The starting design is a helical minibinder of 94 residues, and it has no reliably predicted way of sitting on its target, large ribosomal subunit protein uL23 from the Parcubacteria group. The target sequence, which may be one domain of that protein, is MISPVTTEKSERAQSVGKYTFLVSPDANKHQVARAVQDLYGVSPVAVRIMVRRGKSVRFGRVSGRRKSTKRAIVTLKAGDSISFLEG

The binder begins as DRILRRIIRALERAARRNGDVALFILATVLRQVARRPGDRRPLRQFLRMIENYLDRKIKRIKKRKKKRSDDDRKLIRMLDSLRRDLRELMREIA

Predicted complex (target, then binder):
């Protein structure tokens, strides 16, 4: 189990204040930025939306109605951070 | 964990009903934090953050100048029920 994909390459990308969240399929980048401000008190400098296609599921005959998932990559200014762990 | 799943589903339902992206983000992150093995302090801290957000949201709805609709009243009760579930879960993991 390697929770950190924080090799030298990945770690540099994360150290620039980029955070990835799963968000509602209906969310747009402005709603995400507002939510981050409301929840964490920081203003993102950029929000990038990435849509990930839902996967087909099979149960014998199959009937895969898969919801797409949407991810938001939130970029914060240097000095700002989001912490789920205070401690 | 039955209480955790109930909370996540309720957050997502409330988010869809109100179009509240913050509630959906909270449910998504809760699912991720709850999967982490080991130390439960981050889970408890995150549950408290959710509770604080729900408190602020309920106050905001109650302070609106417009008459509350039946939908608003249902949302407030749903959020209150969520707060009770959050407190119960925090109690169980304390």
């Amino acid at each position: 189990m390697i929770s950190p994909v924080t090799t030298e390459k990945s770690e540099r990308a994360q150290s620039v204040g980029k955070y990835t969240f799963l968000v509602s399929p209906d969310a747009n980048k402005h709603q995400v930025a507002r939510a981050v401000q409301d929840l964490y008190g920081v203003s993102p400098v950029a929000v990038r939306i990435m849509v990930r296609r839902g996967k087909s599921v099979r149960f014998g005959r199959v009937s895969g109605r898969r919801k797409s998932t949407k991810r938001a990559i939130v970029t914060l200014k240097a000095g700002d951070s989001i912490s789920f762990l205070e401690g | 964990d039955r209480i955790l799943r109930r909370i996540i589903r309720a957050l997502e339902r409330a988010a869809r009903r109100n179009g509240d992206v913050a509630l959906f983000i909270l449910a998504t992150v809760l699912r991720q934090v709850a999967r982490r093995p080991g130390d439960r302090r981050p889970l408890r801290q995150f549950l408290r953050m959710i509770e604080n957000y729900l408190d602020r949201k309920i106050k905001r709805i109650k302070k609106r100048k417009k008459k509350r609709s039946d939908d608003d009243r249902k949302l407030i009760r749903m959020l209150d029920s969520l707060r009770r579930d959050l407190r119960e879960l925090m109690r169980e993991i304390a």

All structures and outcomes described here are computed from models of the interface, and none is measured. Each candidate carries substitutions in the binder and is compared with the baseline, the best design up to that point.

The first candidate changes proline 42 to isoleucine and arginine 56 to serine, both in the third helix and neither with a dependable target contact. Binding is predicted to hold roughly level. The binder's placement remains uncertain, and the starting design stays the baseline.

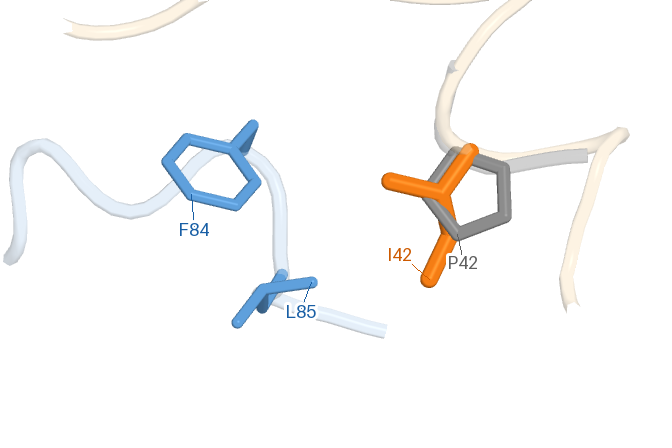
Proline 42 to isoleucine near target Phe84 and Leu85, with the old binder laid onto the new pose, the old side chain gray, the new one orange and target residues blue. Throughout, dashed lines are the polar contacts of just the one model drawn; the description keeps to bonds found in a majority of the models.

The next changes phenylalanine 24 to leucine in the second helix and tyrosine 53 to arginine in the third, two aromatic residues without established partners. The predicted change in binding is a decrease. Losing both rings may remove useful hydrophobic surface, although no trustworthy pose supports this.

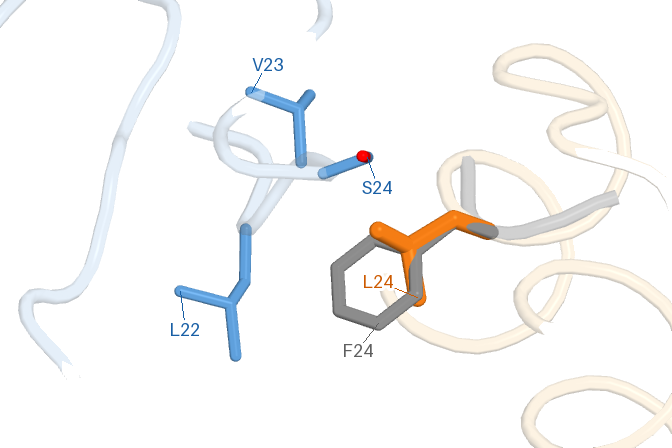
Phenylalanine 24 to leucine near target Leu22, Val23 and Ser24, with the old binder laid onto the new pose.

Phenylalanine 24 to tyrosine is then paired with aspartate 55 to threonine in the third helix, again without known contacts. The pair leaves predicted affinity about as it is. Adding a ring hydroxyl and removing a charge does not settle the binder.

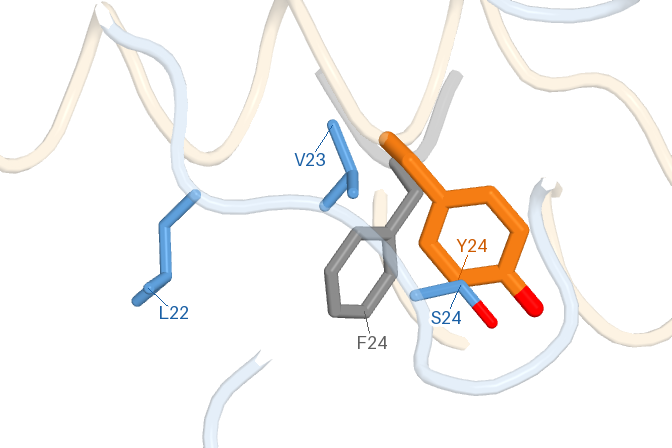
Phenylalanine 24 to tyrosine beside target Leu22, Val23 and Ser24.

Leucine 26 to glutamine, in the second helix, comes with proline 37 to alanine, in the following loop. Neither original residue has an assignable partner. Predicted binding resembles that of the baseline, and the complex stays poorly defined.

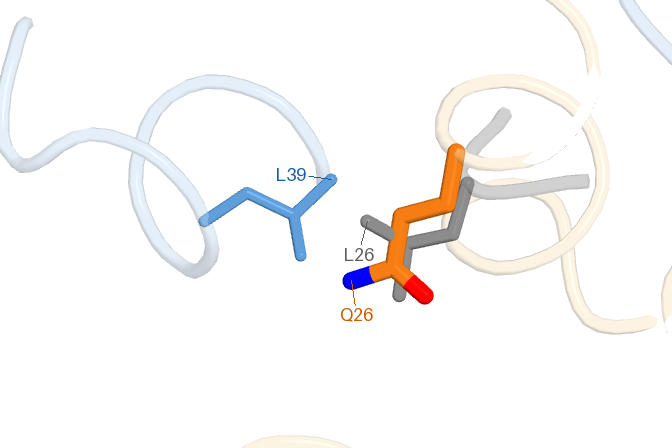
Leucine 26 to glutamine beside target Leu39.

Isoleucine 25 to valine and glutamine 32 to aspartate both alter the second helix, whose contacts are still unresolved. Binding is predicted to worsen. The substitutions remove a methyl group and add a negative charge, but without a credible pose the cause remains open.

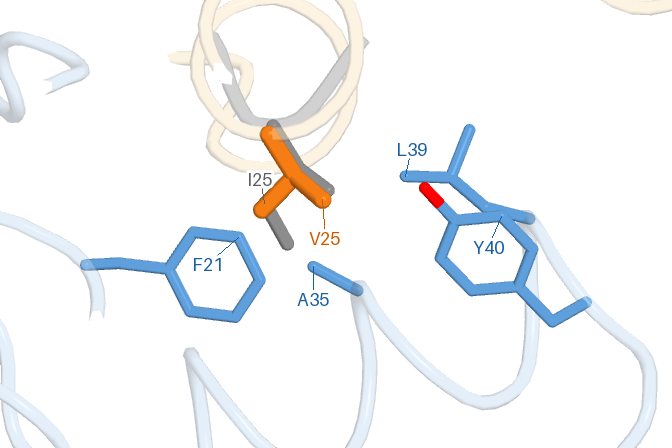
Isoleucine 25 to valine near target Phe21, Ala35, Leu39 and Tyr40, with the old binder laid onto the new pose.

Another candidate changes leucine 26 to alanine and phenylalanine 46 to methionine, large hydrophobic residues of the second and third helices with no defined contacts. The computed change in binding is a large increase, and this design becomes the baseline. The binder now has a well-defined position, with Ala26 against target Leu39 and Met46 against target Tyr40 and Phe84. A smaller side chain and a more flexible one plausibly let both helices approach this hydrophobic patch, though their contributions cannot be separated.

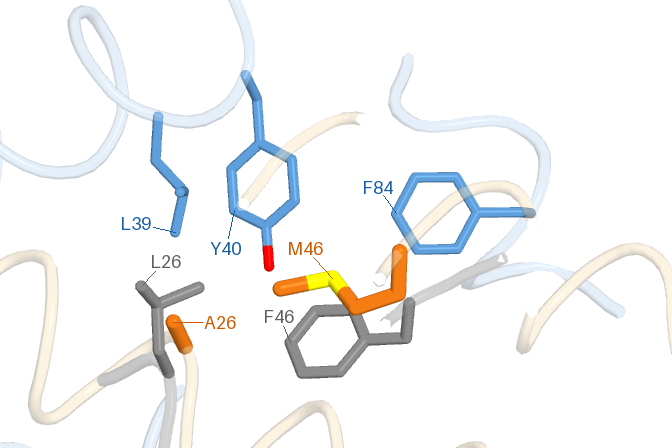
Leucine 26 to alanine and phenylalanine 46 to methionine with target Leu39, Tyr40 and Phe84.

On this baseline, valine 29 to leucine is combined with glutamine 45 to phenylalanine. The valine, in the second helix, touches target Phe21, and the glutamine, in the third, touches target Phe84. The pair greatly weakens predicted affinity. Leu29 additionally reaches target Tyr40 and Leu85, and Phe45 keeps Phe84, but binder Met49 loses it. The added bulk may crowd an already filled patch.

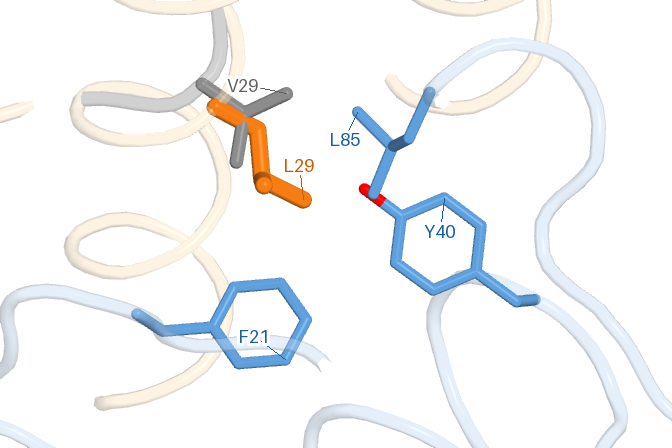
Valine 29 to leucine with target Phe21, Tyr40 and Leu85.

The next substitutions are alanine 22 to methionine and arginine 36 to glutamate. The alanine faces target Ala35 from the second helix, while the loop arginine lies against target Leu85 and hydrogen bonds to the backbone of Phe84 and Leu85. Predicted binding trails the baseline by a wide margin, and the pose becomes unreliable. Glutamate cannot donate hydrogen bonds to backbone carbonyls as arginine can, and methionine may be too long for the alanine's space.

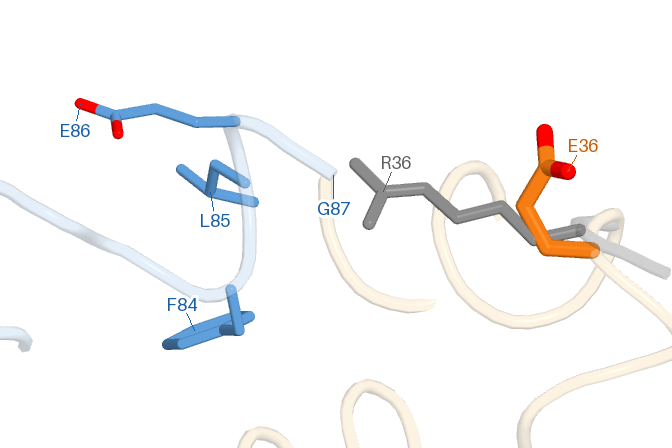
Arginine 36 to glutamate near target Phe84, Leu85, Glu86 and Gly87, with the variant laid onto the earlier pose.

Isoleucine 25 to methionine accompanies proline 42 to glutamine. The isoleucine rests among target Phe21, Val23 and Leu39, and the proline against target Phe84. Binding is expected to worsen. Met25 exchanges Leu39 for target Val32, while Gln42 keeps Phe84 and adds a hydrogen bond to its backbone. That bond may not make up for losing isoleucine's branched fit or proline's rigidity.

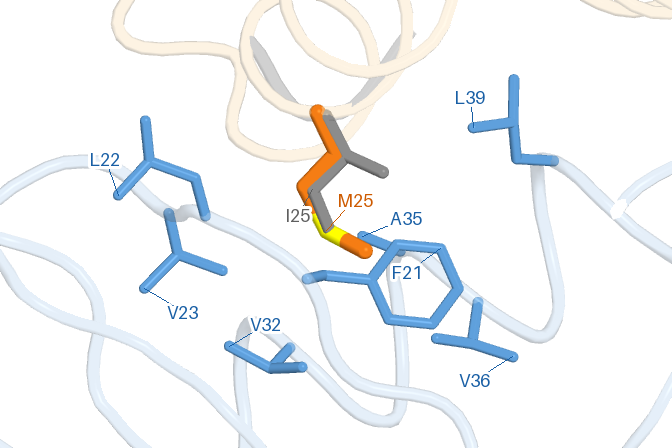
Isoleucine 25 to methionine among target Phe21, Val23, Val32 and Leu39.

Valine 21 to isoleucine is tested with tyrosine 53 to methionine. The valine, in the second helix, nestles among target Ala27, Gln31, Val32 and Ala35, and the tyrosine covers target Asp38 and Leu39. The predicted change is a large decrease in binding, with no dependable placement left. An extra methyl group may overfill the valine's niche, and methionine lacks the ring's flat surface.

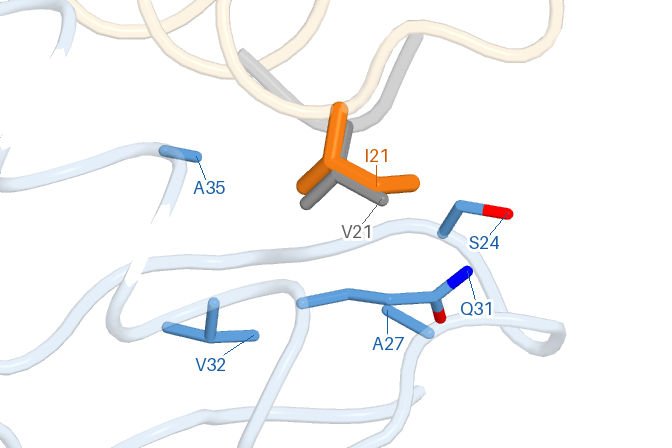
Valine 21 to isoleucine among target Ala27, Gln31, Val32 and Ala35.

Valine 29 to isoleucine and tyrosine 53 to arginine replace residues touching target Phe21 and target Asp38 and Leu39, respectively. Together they sharply weaken predicted affinity and leave the pose in doubt. Both larger replacements at position 29 accompany losses, suggesting limited room, although arginine may also be a poor partner for Leu39.

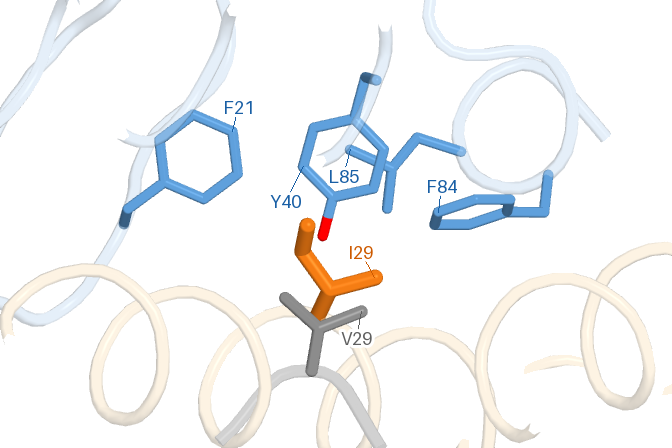
Valine 29 to isoleucine near target Phe21, Tyr40, Phe84 and Leu85.

Phenylalanine 24 to valine comes with arginine 56 to asparagine. The ring spans target Leu22, Val23 and Ser24, and the arginine hydrogen bonds to the backbone of target Asp38. Modelled binding falls far behind the baseline. Val24 retains only Val23, and Asn56 has no lasting contact, so both probably lack reach. New contacts from binder Val29 to target Leu85 and binder Arg36 to target Gly87 do not compensate.

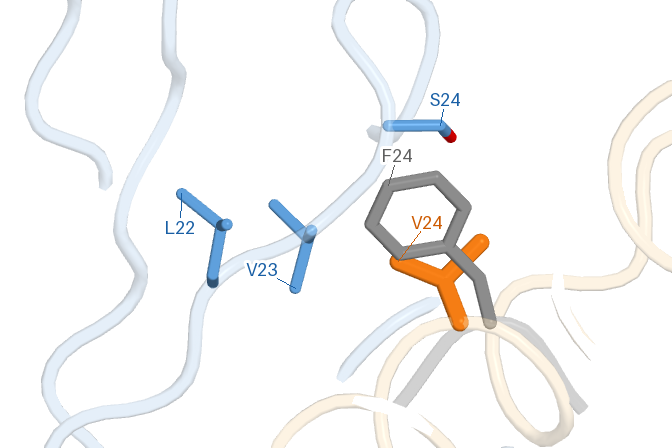
Phenylalanine 24 to valine beside target Leu22, Val23 and Ser24.

Phenylalanine 24 to tryptophan and isoleucine 25 to tryptophan alter neighbors that together cover target Phe21 through Ser24, as well as Leu39. Binding is predicted to worsen greatly. The binder no longer sits in a definite place, perhaps because two adjacent indole rings are too bulky for this surface.

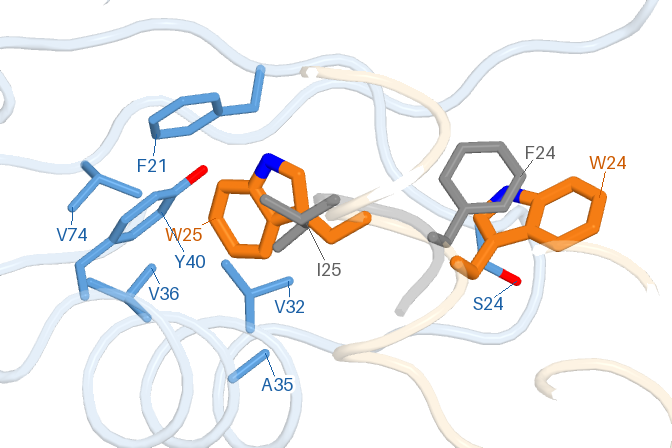
Phenylalanine 24 to tryptophan and isoleucine 25 to tryptophan near target Phe21, Ser24, Val32 and Tyr40.

Proline 42 to tryptophan and glutamine 45 to arginine replace two residues that lean on target Phe84. The computed change in binding is a steep decrease. Trp42 keeps Phe84 and reaches target Gly87, whereas Arg45 only grazes target Ser83. The larger side chains may disturb the close fit around Phe84.

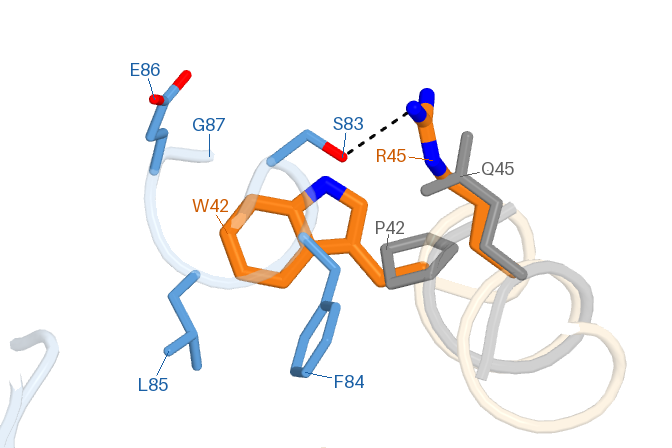
Proline 42 to tryptophan and glutamine 45 to arginine beside target Ser83 through Gly87.

Glutamine 45 to asparagine is paired with methionine 49 to valine in the same helix. Both original residues touch target Phe84, and the methionine also meets Tyr40. Predicted affinity stays about the same, and the baseline is kept. Asn45 and Val49 preserve those contacts, and Val49 adds target Leu39. Binder Ala22 gains Leu39 as binder Ala26 loses it, binder Pro42 gains target Leu85, and binder Arg36 loses its hydrogen bond to Phe84. These gains and losses may roughly cancel.

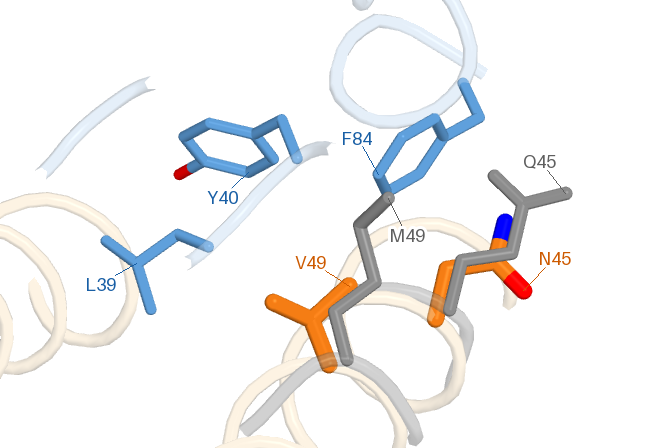
Glutamine 45 to asparagine and methionine 49 to valine with target Leu39, Tyr40 and Phe84.

Tyrosine 53 to asparagine and arginine 56 to glutamine alter the pair that engages target Asp38, with the tyrosine also covering Leu39. Predicted binding falls well short of the baseline. Asn53 keeps only Leu39, Gln56 finds no stable partner, and binder Phe24 loses target Leu22. The shorter amides apparently cannot maintain the hold on Asp38.

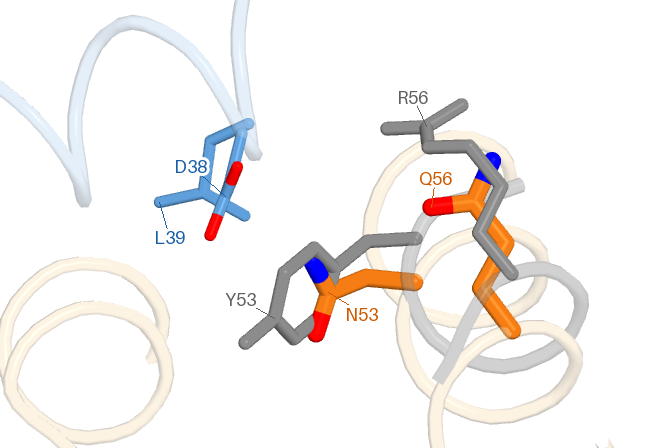
Tyrosine 53 to asparagine and arginine 56 to glutamine near target Asp38 and Leu39.

Arginine 36 to methionine joins tyrosine 53 to leucine, replacing the hydrogen bond donor to target Phe84 and Leu85 and the ring over target Asp38 and Leu39. Binding is expected to worsen markedly. Met36 makes no persistent contact, and Leu53 retains only Asp38. Hydrophobic character alone seems insufficient to replace a guanidinium group or a broad ring.

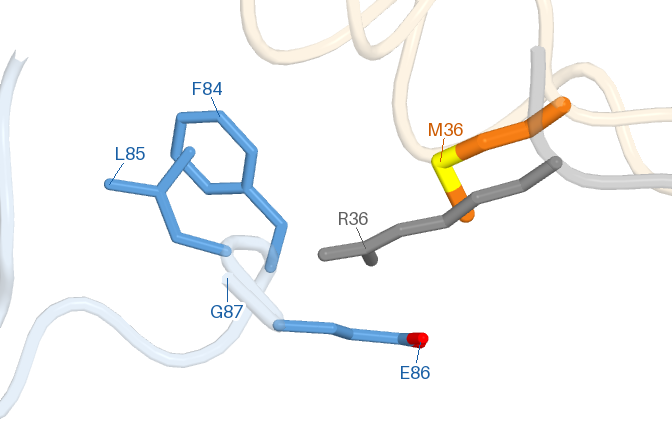
Arginine 36 to methionine near target Phe84 through Gly87.

Alanine 22 to methionine is next combined with glutamine 45 to glutamate, at positions touching target Ala35 and Phe84, respectively. The predicted change in binding is a large decrease, and the placement becomes uncertain. Both candidates containing Met22 lose their pose, consistent with crowding at Ala35, although a charge beside Phe84 could also contribute.

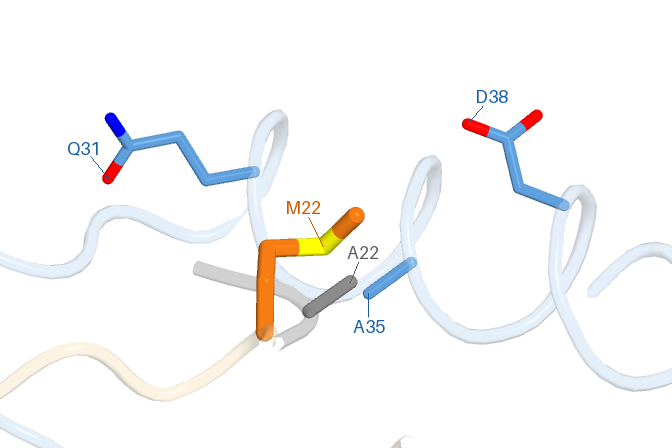
Alanine 22 to methionine near target Gln31, Ala35 and Asp38.

Methionine 49 to valine is also tested with leucine 82 to isoleucine. The methionine touches target Tyr40 and Phe84, while the leucine, in the fourth helix, has no regular target contact. The pair improves predicted affinity and becomes the baseline. Val49 keeps both partners and adds target Leu39, and Ile82 stays out of contact. Binder Ala22 gains Leu39, while binder Ala26 loses it and binder Phe24 loses target Leu22. Compact valine may seat the helix more snugly, but its earlier pairing brings no net gain, so an indirect effect of Ile82 remains possible.

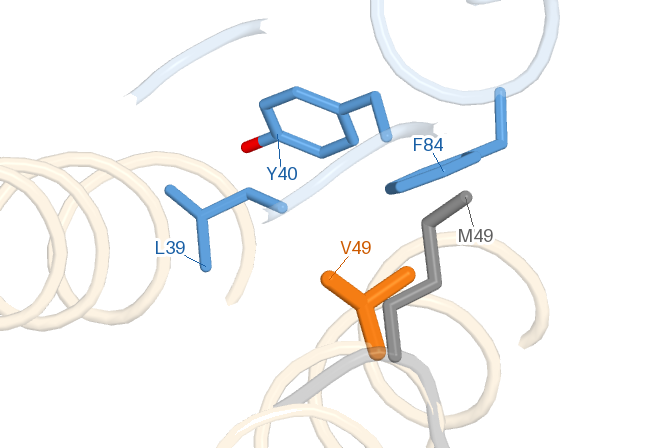
Methionine 49 to valine with target Leu39, Tyr40 and Phe84.

This design is the best overall, with a confidently modelled interface and far better predicted binding than the start. It carries leucine 26 to alanine, phenylalanine 46 to methionine, methionine 49 to valine and leucine 82 to isoleucine, giving DRILRRIIRALERAARRNGDVALFIAATVLRQVARRPGDRRPLRQMLRVIENYLDRKIKRIKKRKKKRSDDDRKLIRMLDSIRRDLRELMREIA

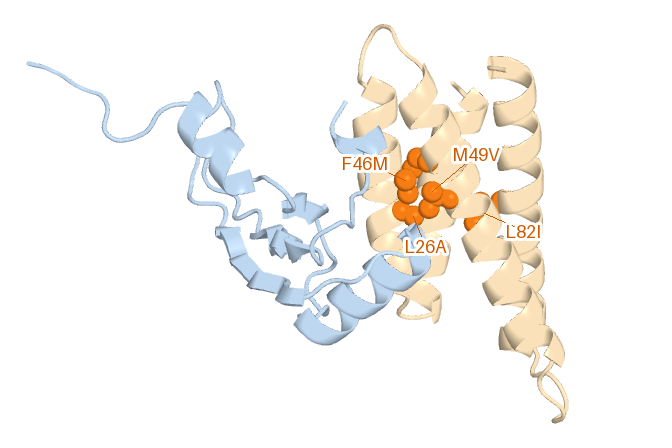
The whole final complex, with the target pale blue, the binder pale orange and side chains that differ from the start as orange spheres.

The predictions favor a binder that covers target Phe21, Leu39, Tyr40 and Phe84 with hydrophobic side chains of modest size: Ile25, Val29, Met46 and Val49. Small residues suit the rest of the second helix, where Val21 and Ala22 meet target Ala35 and Ala26 needs little room. At the edges, the models prefer aromatic rings, with Phe24 over target Val23 and Ser24 and Tyr53 over target Asp38 and Leu39, and an uncharged amide at position 45 beside target Phe84. Hydrogen bonds to the target backbone complete the interface, from binder Thr28 to Leu22, Arg36 to Leu85 and Arg56 to Asp38.

Because every substitution is tested in a pair, these preferences remain inferences. The predictions weigh against enlarging binder positions 21, 22, 25 or 29, placing bulk or charge at position 45, removing the rings at 24 and 53, or replacing either backbone-binding arginine. Additional contacts alone do not ensure better predicted binding on this surface, which appears to reward a close, uncrowded fit.